The binder covers a largely hydrophobic stretch of β-strands and neighbouring loops on GldH, a gliding motility lipoprotein from Bacteroidaceae. All structures here are computed, and every verdict on binding rests on a prediction about the interface rather than on a measurement.

Target: MKLLKLFSLSIITVLLTGCENNPTVFHRYQAIPIQGWKRKDTLSFTIPDTLTGNRYELEIGLRHTEMYPYRDLWIALIHPLDSFPPDTFHVELASSKGDWKGKGNAGSLYQYALSVGNITLTSADTLLQLVQVMKDSCLQGITDAGIRLSFTSRINTQKDKQQDSKSPKR

Starting design: SEEREMMLEILYAYADALKALHEAGLDKDSDAYKELMKKIAEIKEFSAKHPYTPELVKEIKEMLEKVKKEIAEAAAKQ

Predicted complex (target, then binder):
């Protein structure tokens, strides 16, 4: 690996310190119909058996066009075996000045990801769902939404506290 | 199913209250914001302790509409 031989210096300590990543174990996107994301239409993510019975860091990913008409998106995560109402998240897709926060590409498609804390999947939890909770009956401009699960550090207790700052739990 | 529809109705009412609180522009460290957020959280906790019935759905919606009025009042005072 040439990068390692370049451990001369100037690099790039940043690259090496970036290895704090937790390995991704599930990363899927679902396409939203070109007609729009209808209220009450859920995006379903089937979780492999091998991943249940554990706790993960959860990231919600969104892809949208430049024509998305809002700065933000309200989205809910439905965890069907949970005894409480779903968690609801406020995602800011653009700054207060109107600049998209996501990474754009040449096709004016923007990719944004939001870490939303940790989720515990019981051994029976094989499904997670996303639903938009804007007031629109059919929301235009979101092309895909996705979920990424990654391993947690078993001892990262500060992440548990950040989860408490979100919407009330189920 | 009927139970799923009732869960979605509660979800949307809850989300509408959270959105109203966010859009009110209150300082998140203010006592007003914290009190209103606490009321919303208590309503969610209440809904989780009861079987979903049409009566519960109606009661939750009424509670959340009342909180939304309090949010509007708090926003008008800032």
């Amino acid at each position: 690996m040439k990068l390692l031989k370049l451990f001369s210096l100037s690099i790039i300590t940043v690259l090496l310190t970036g290895c704090e990543n937790n390995p991704t174990v599930f990363h899927r996107y679902q396409a939203i119909p070109i007609q729009g994301w209808k209220r009450k239409d859920t995006l379903s993510f089937t979780i492999p058996d091998t991943l249940t019975g554990n706790r993960y860091e959860l990231e919600i990913g969104l892809r949208h066009t430049e024509m998305y008409p809002y700065r933000d998106l309200w989205i809910a995560l439905i965890h069907p075996l949970d005894s409480f109402p779903p968690d609801t998240f406020h995602v800011e897709l653009a700054s207060s000045k109107g600049d998209w926060k996501g990474k754009g590409n040449a096709g004016s498609l923007y990719q944004y990801a939001l870490s939303v804390g940790n989720i515990t999947l019981t051994s029976a939890d094989t499904l997670l769902q996303l639903v938009q909770v804007m007031k629109d009956s059919c929301l235009q401009g979101i092309t895909d939404a996705g979920i990424r699960l990654s391993f947690t550090s078993r001892i990262n207790t500060q992440k548990d506290k950040q989860q408490d700052s979100k919407s009330p739990k189920r | 199913s009927e139970e799923r529809e009732m869960m979605l109705e509660i979800l949307y009412a809850y989300a509408d209250a959270l959105k109203a609180l966010h859009e009110a522009g209150l300082d998140k460290d203010s006592d007003a914001y914290k009190e209103l957020m606490k009321k919303i959280a208590e309503i969610k906790e209440f809904s989780a302790k009861h079987p979903y019935t049409p009566e519960l759905v109606k009661e939750i919606k009424e509670m959340l509409e009342k909180v939304k009025k309090e949010i509007a009042e708090a926003a008008a005072k800032q």

This 78-residue minibinder lays its first helix across the target's Trp74, Ala76, Ile78 and Val133, while its second helix meets the target loop around Pro85. Substitutions are always in the binder, and each trial is compared with the incumbent, the best design so far.

What does A15L do in trial 1, where the binder's Ala15 rests against the target's Val133?

Prediction: Binding is greatly reduced, and the binder cannot be placed reliably. The middle of the first helix probably lies too close to the target to admit leucine.

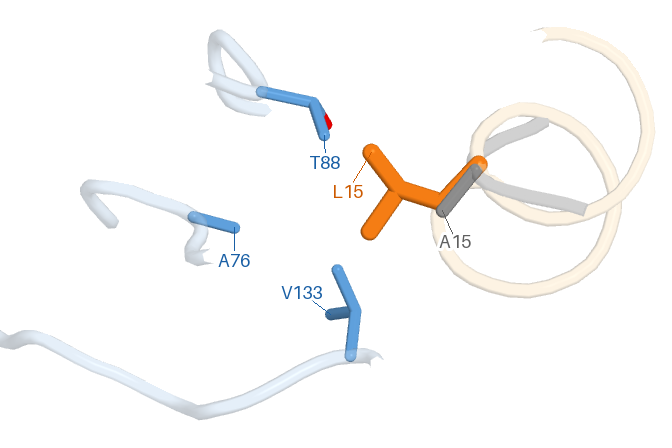
A15L beside the target's Ala76, Thr88 and Val133, with the old side chain gray, the new one orange and target residues blue. In every panel, a dashed line is a polar contact in that particular model; only those that persist from model to model count as bonds in the text.

Trial 2 combines E5V, L8V and A41I. Glu5 and Leu8 graze the target's Lys40 and Ile78 respectively, and Ala41 has no lasting partner. How does it fare?

Prediction: Binding is reduced. None of the new side chains holds a contact, although the binder's Leu11 now reaches the target's Ile78. Valine may be too short here, and β-branched residues suit helices poorly.

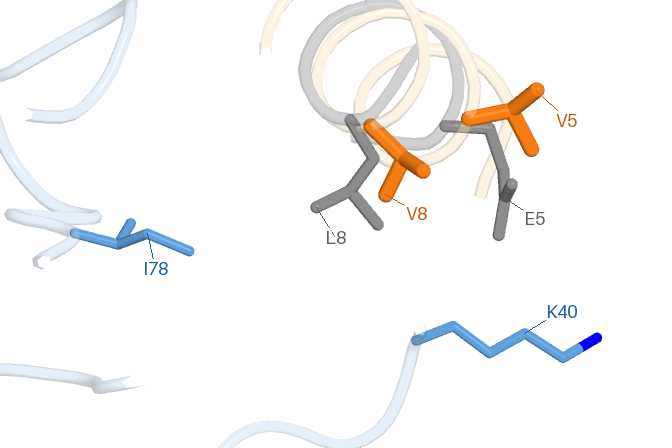
L8V and E5V with the target's Lys40 and Ile78.

In trial 3, what follows from E5A, A15V and A41G, of which only Ala15, on the target's Val133, has a firm contact?

Prediction: The trio is predicted to weaken binding. Val15 adds the target's Trp74 and Thr88, while Ala5 and Gly41 make no contact. Extra contacts need not mean a better fit: valine may crowd the site, or glycine may loosen the second helix.

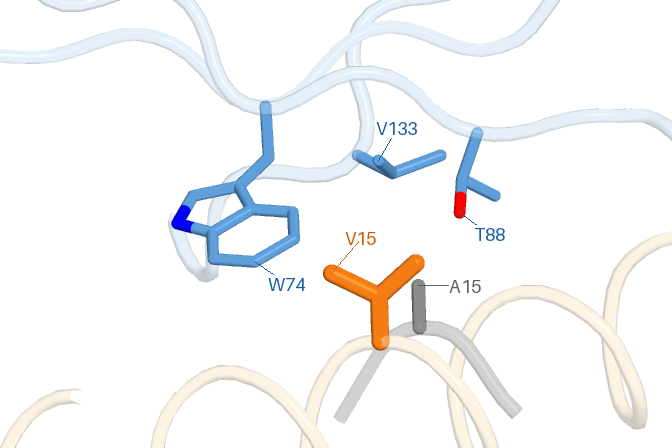
A15V with the target's Trp74, Thr88 and Val133.

Trial 4 makes Y12D, H22A and E42K. Tyr12 lies against the target's Arg39 and Val133, His22 against its Trp74 and His90, and Glu42 is unengaged. What results?

Prediction: Predicted binding is reduced, with no dependable pose. Losing two rings from the interface is a plausible cause, though their effects cannot be separated.

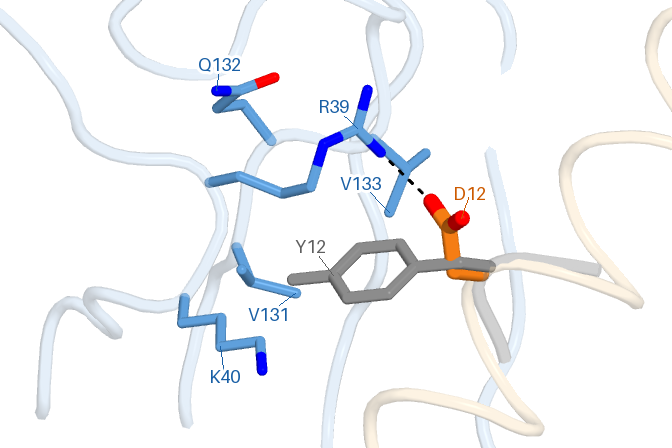
Y12D near the target's Arg39, Lys40 and Val133.

The binder's Leu11 nestles among the target's Ala76, Pro86 and Val133. What does L11F do in trial 5?

Prediction: Binding is sharply reduced, and the docking becomes uncertain. Phenylalanine is also hydrophobic, but its rigid ring probably does not fit this hollow.

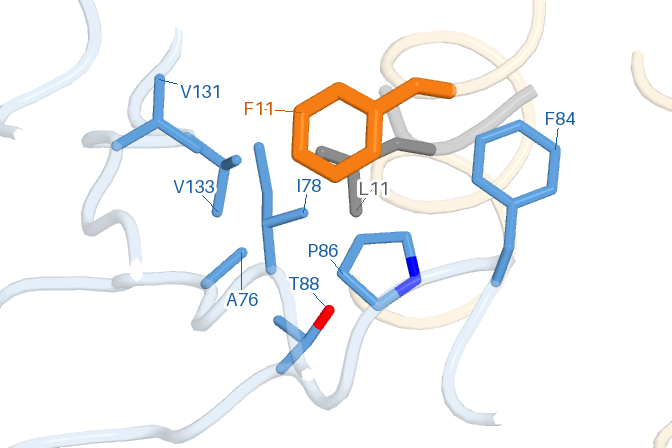
L11F among the target's Ala76, Pro86 and Val133.

And L11Y, in the same hollow, in trial 6?

Prediction: This too is predicted to weaken binding greatly, leaving no trustworthy pose. Tyrosine likely shares the problem of shape and adds a hydroxyl that is costly to bury.

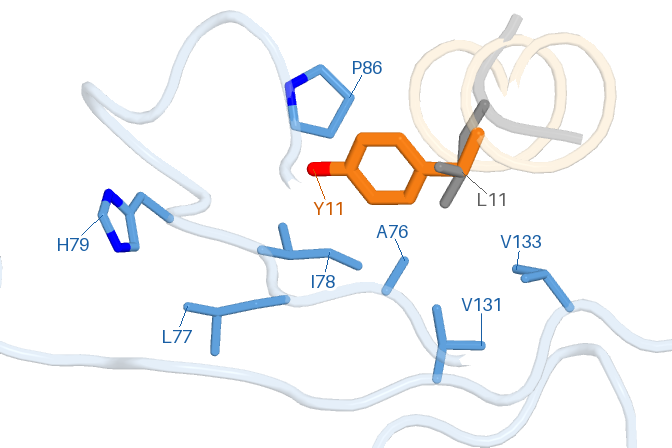
L11Y with the target's Ala76, Ile78, Pro86 and Val133.

Trial 7 brings E5L, M7L and L18Y. Glu5 brushes the target's Lys40, Met7 touches its Ile78 and Pro86, and Leu18 its Trp74 and Thr88. What happens?

Prediction: Binding is reduced. Leu5 finds no partner, Leu7 trades the target's Ile78 for Phe84, and Tyr18 keeps only Trp74. The binder's Leu11 picks up Ile78, but the original side chains may follow the surface better.

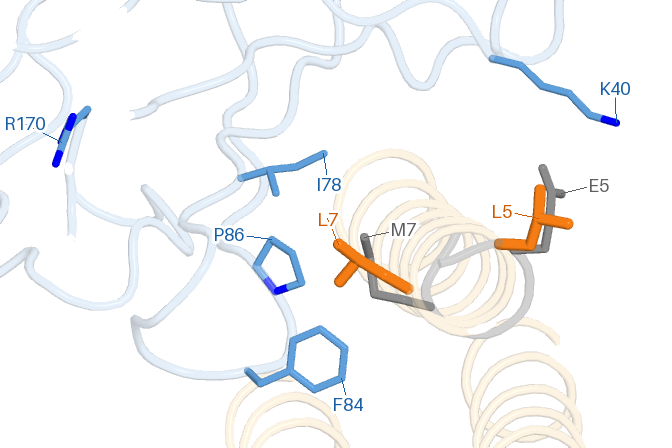
M7L and E5L with the target's Lys40, Ile78, Phe84 and Pro86.

What about Y14H, K44Y and K77A in trial 8? Tyr14 skims the target's Pro86 and Thr88, and Lys77 is unengaged. Lys44 leans on the target's Pro85, hydrogen-bonds to its Pro86 backbone and forms a salt bridge with its Asp87.

Prediction: Binding is improved, and all three substitutions enter the incumbent. Tyr44 keeps both proline interactions without the salt bridge, His14 only skims the target's Thr88, and Ala77 stays unengaged. Aromatic rings sit well against proline, which may help, but no substitution can be credited individually.

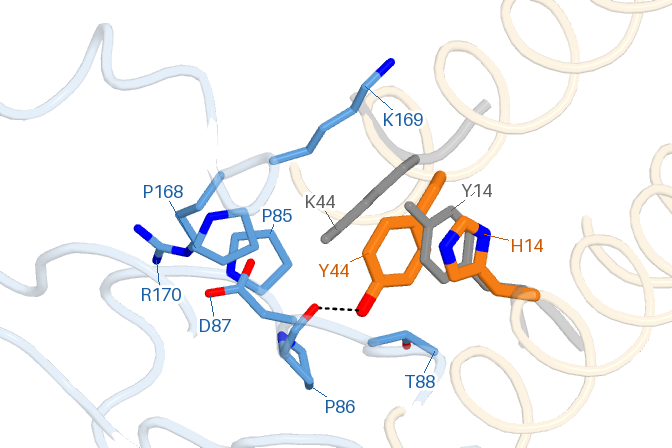
K44Y and Y14H with the target's Pro85, Pro86, Asp87 and Thr88.

In this incumbent, Met7 touches the target's Pro86. What is the effect of M7W in trial 9?

Prediction: It is predicted to weaken binding severely. Trp7 meets the target's Ile78 instead, and the binder's Arg4 gains a hydrogen bond to Thr42. However, the binder's Tyr44 loses its backbone hydrogen bond, Ala48 its contact with the target's Pro85, and Asp16 its salt bridge to Lys135. The bulky indole seems to lever the binder off the proline loop.

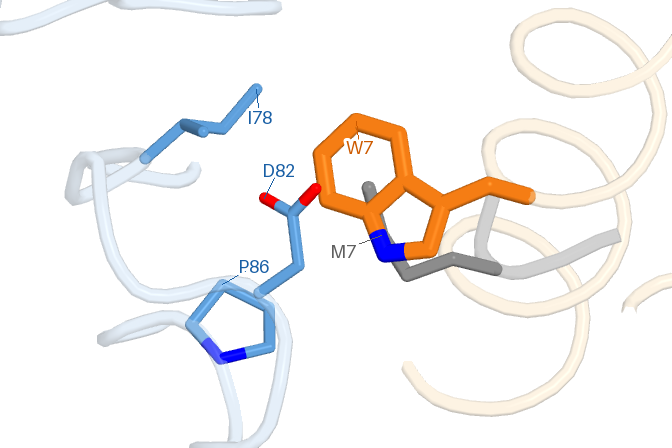
M7W with the target's Ile78, Asp82 and Pro86.

Trial 10 applies L18M, K19W and H22Y to residues that all touch the target's Trp74, with Leu18 also on Thr88 and His22 on His90. How does binding respond?

Prediction: Binding is reduced. Trp19 spreads over the target's Trp74, Met134 and Lys135 and hydrogen-bonds to the Val133 backbone, while nearby salt bridges rearrange. But Met18 loses contact, and Tyr22 exchanges its packing for a hydrogen bond to the target's Asp72. The gains apparently do not repay the lost cover around Trp74.

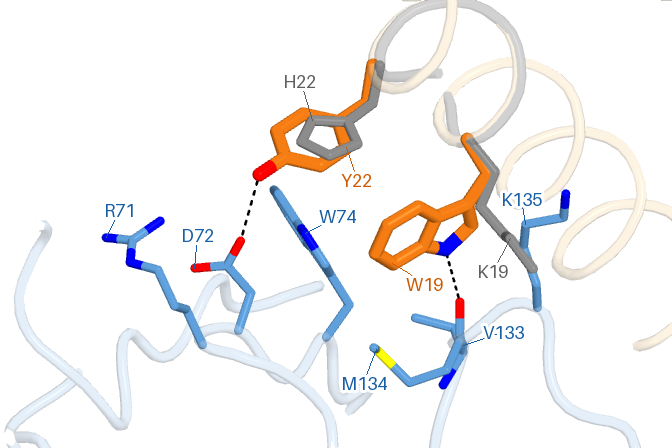
K19W and H22Y with the target's Asp72, Trp74, Met134 and Lys135.

What comes of L11H, D16K and L18F in trial 11? Leu11 fills its hollow, Asp16 pairs with the target's Lys135, and Leu18 touches its Trp74 and Thr88.

Prediction: Predicted binding is much reduced, and no pose is convincing. A polar ring in the hollow and a lysine facing another lysine could each contribute.

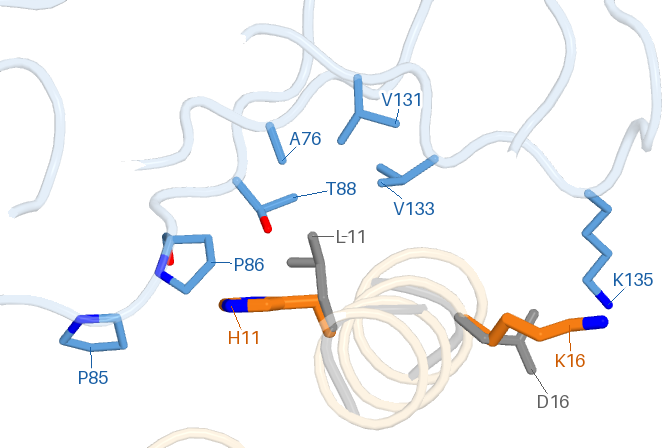
L11H and D16K with the target's Ala76, Pro86, Val133 and Lys135.

Trial 12 makes L11I, Y12F and H22K. Leu11 occupies the hollow, Tyr12 touches the target's Arg39 and Val133 and hydrogen-bonds to the Arg39 backbone, and His22 meets its Trp74 and His90. What is the outcome?

Prediction: Binding is reduced, and the binder shifts. Ile11 leaves the hollow for the target's Ile78. Phe12 adds the target's Val131 but cannot make the hydrogen bond, while Lys22 keeps Trp74 and bonds with Asp87 and the Thr88 backbone. The binder's Met7, Leu18 and Tyr44 each lose an interaction, suggesting that even conservative swaps can unseat it.

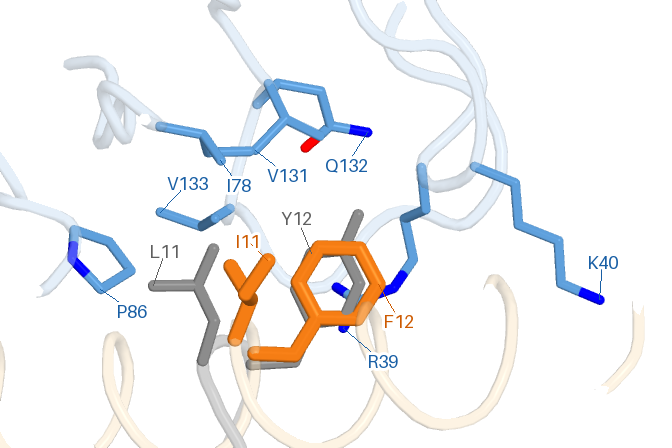
Y12F and L11I with the target's Arg39, Ile78, Val131 and Val133.

In trial 13, R4I, Y12R and A48V replace residues that engage the target's Gln129, Arg39 and Val133, and Pro85, respectively. Where does that lead?

Prediction: The set is predicted to weaken binding greatly, and the placement is unreliable. Arg12 would bring positive charge near the target's Arg39 and Lys40, though losing the hydrogen bond from Arg4 or crowding position 48 may also matter.

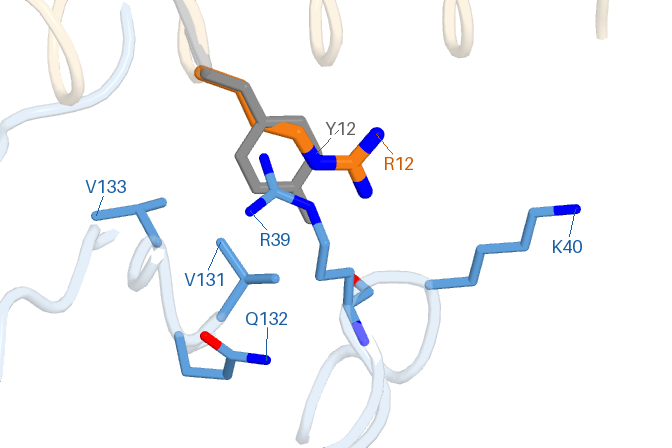
Y12R near the target's Arg39, Lys40 and Val133.

Met63, on the binder's third helix, has no lasting contact with the target. What does M63E do in trial 14?

Prediction: Predicted binding is improved, and the substitution joins the incumbent. Glu63 also stays clear of the target, so contacts do not explain the gain.

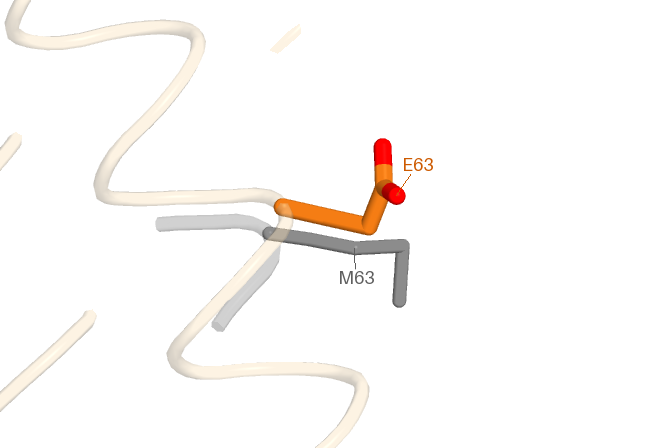
M63E, with no target residue close enough to draw.

The binder's Ala48 sits against the target's Pro85. How does A48L fare in trial 15?

Prediction: Binding is greatly reduced. Leu48 still touches the proline, but the binder's Met7 loses the target's Ile78 and Pro86. The larger side chain probably props the binder away.

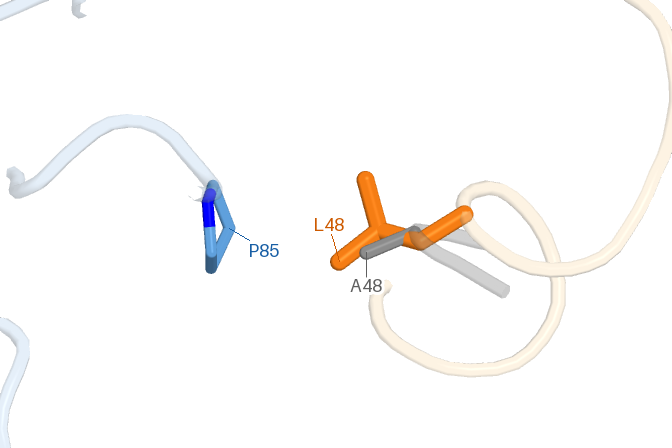
A48L beside the target's Pro85.

Trial 16 tries L11F on the current incumbent, where Leu11 still meets the target's Ala76, Pro86 and Val133. What happens here?

Prediction: Once more binding is sharply reduced, without a credible pose. The intervening substitutions apparently make no room for a ring.

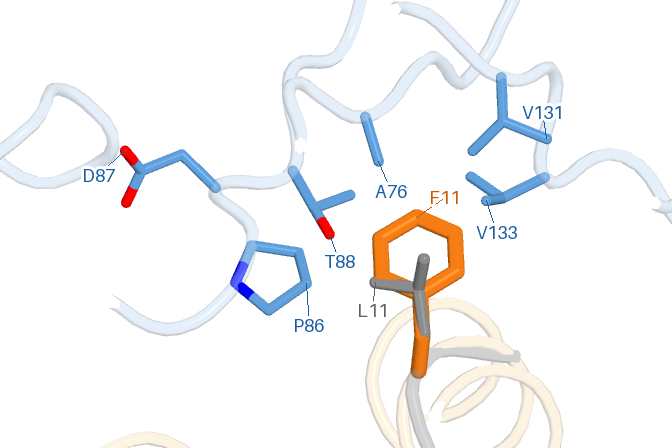
L11F with the target's Ala76, Pro86, Thr88 and Val133.

The binder's Leu8 now rests on the target's Lys40. What does L8F do in trial 17?

Prediction: It is predicted to strengthen binding greatly and enters the incumbent. Phe8 keeps Lys40 and adds the target's Ile78 and Val131, while the binder's Tyr12 gains a hydrogen bond to the Gln132 backbone. The ring appears to fill a hydrophobic space that leucine cannot span.

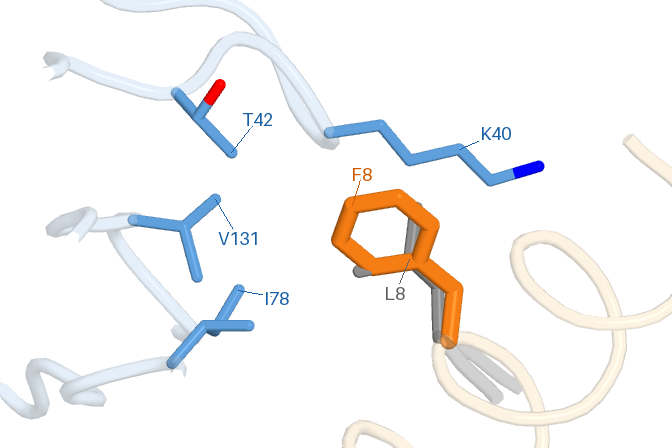
L8F with the target's Lys40, Thr42, Ile78 and Val131.

Trial 18 combines E5K, L11T and Y52R. Glu5 forms a salt bridge with the target's Lys40, Leu11 fills the hollow, and Tyr52, in a loop, is unengaged. What follows?

Prediction: Binding is greatly reduced. Lys5 loses the bridge, Thr11 retains only the target's Pro86, and Arg52 makes no contact. Charge reversal and an underfilled hollow are both likely contributors.

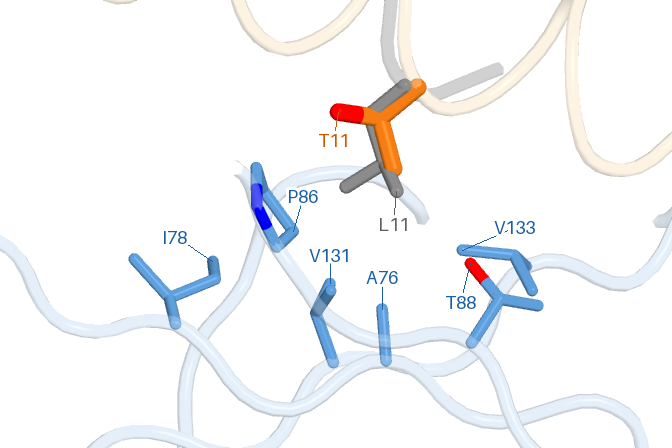
L11T with the target's Ala76, Pro86 and Val133.

The best design comes from trial 17 and carries L8F, Y14H, K44Y, M63E and K77A. Its modelled interface is confident, and its predicted binding is much improved over the start.

Final design: SEEREMMFEILYAHADALKALHEAGLDKDSDAYKELMKKIAEIYEFSAKHPYTPELVKEIKEELEKVKKEIAEAAAAQ

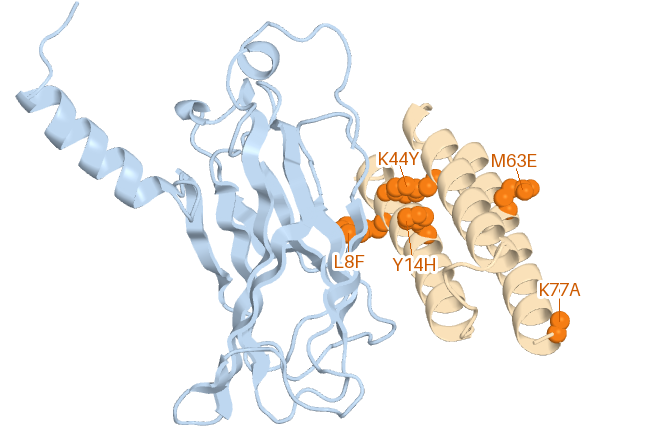
The final complex, with the target pale blue, the binder pale orange and side chains that differ from the start as orange spheres.

What does this target want from a binder?

The predictions favor a closely fitted hydrophobic helix face: phenylalanine at binder position 8 over the target's Ile78 and Val131, leucine at 11 among Ala76, Pro86 and Val133, and flexible methionine at 7. Binder positions 15 and 48, against the target's Val133 and Pro85, do best as alanine.

Around this core, with support mostly from combined substitutions, they favor the binder's Tyr12 bonding to the target's backbone, Tyr44 on the proline loop, and Leu18, Lys19 and His22 around the target's Trp74. At the edge, the binder's Arg4 and Glu5 pair with the target's Gln129 and Lys40.

They argue against rings at position 11 and extra bulk at 7, 15 or 48 and, less firmly, against positive charge facing the target's Arg39, Lys40 or Lys135.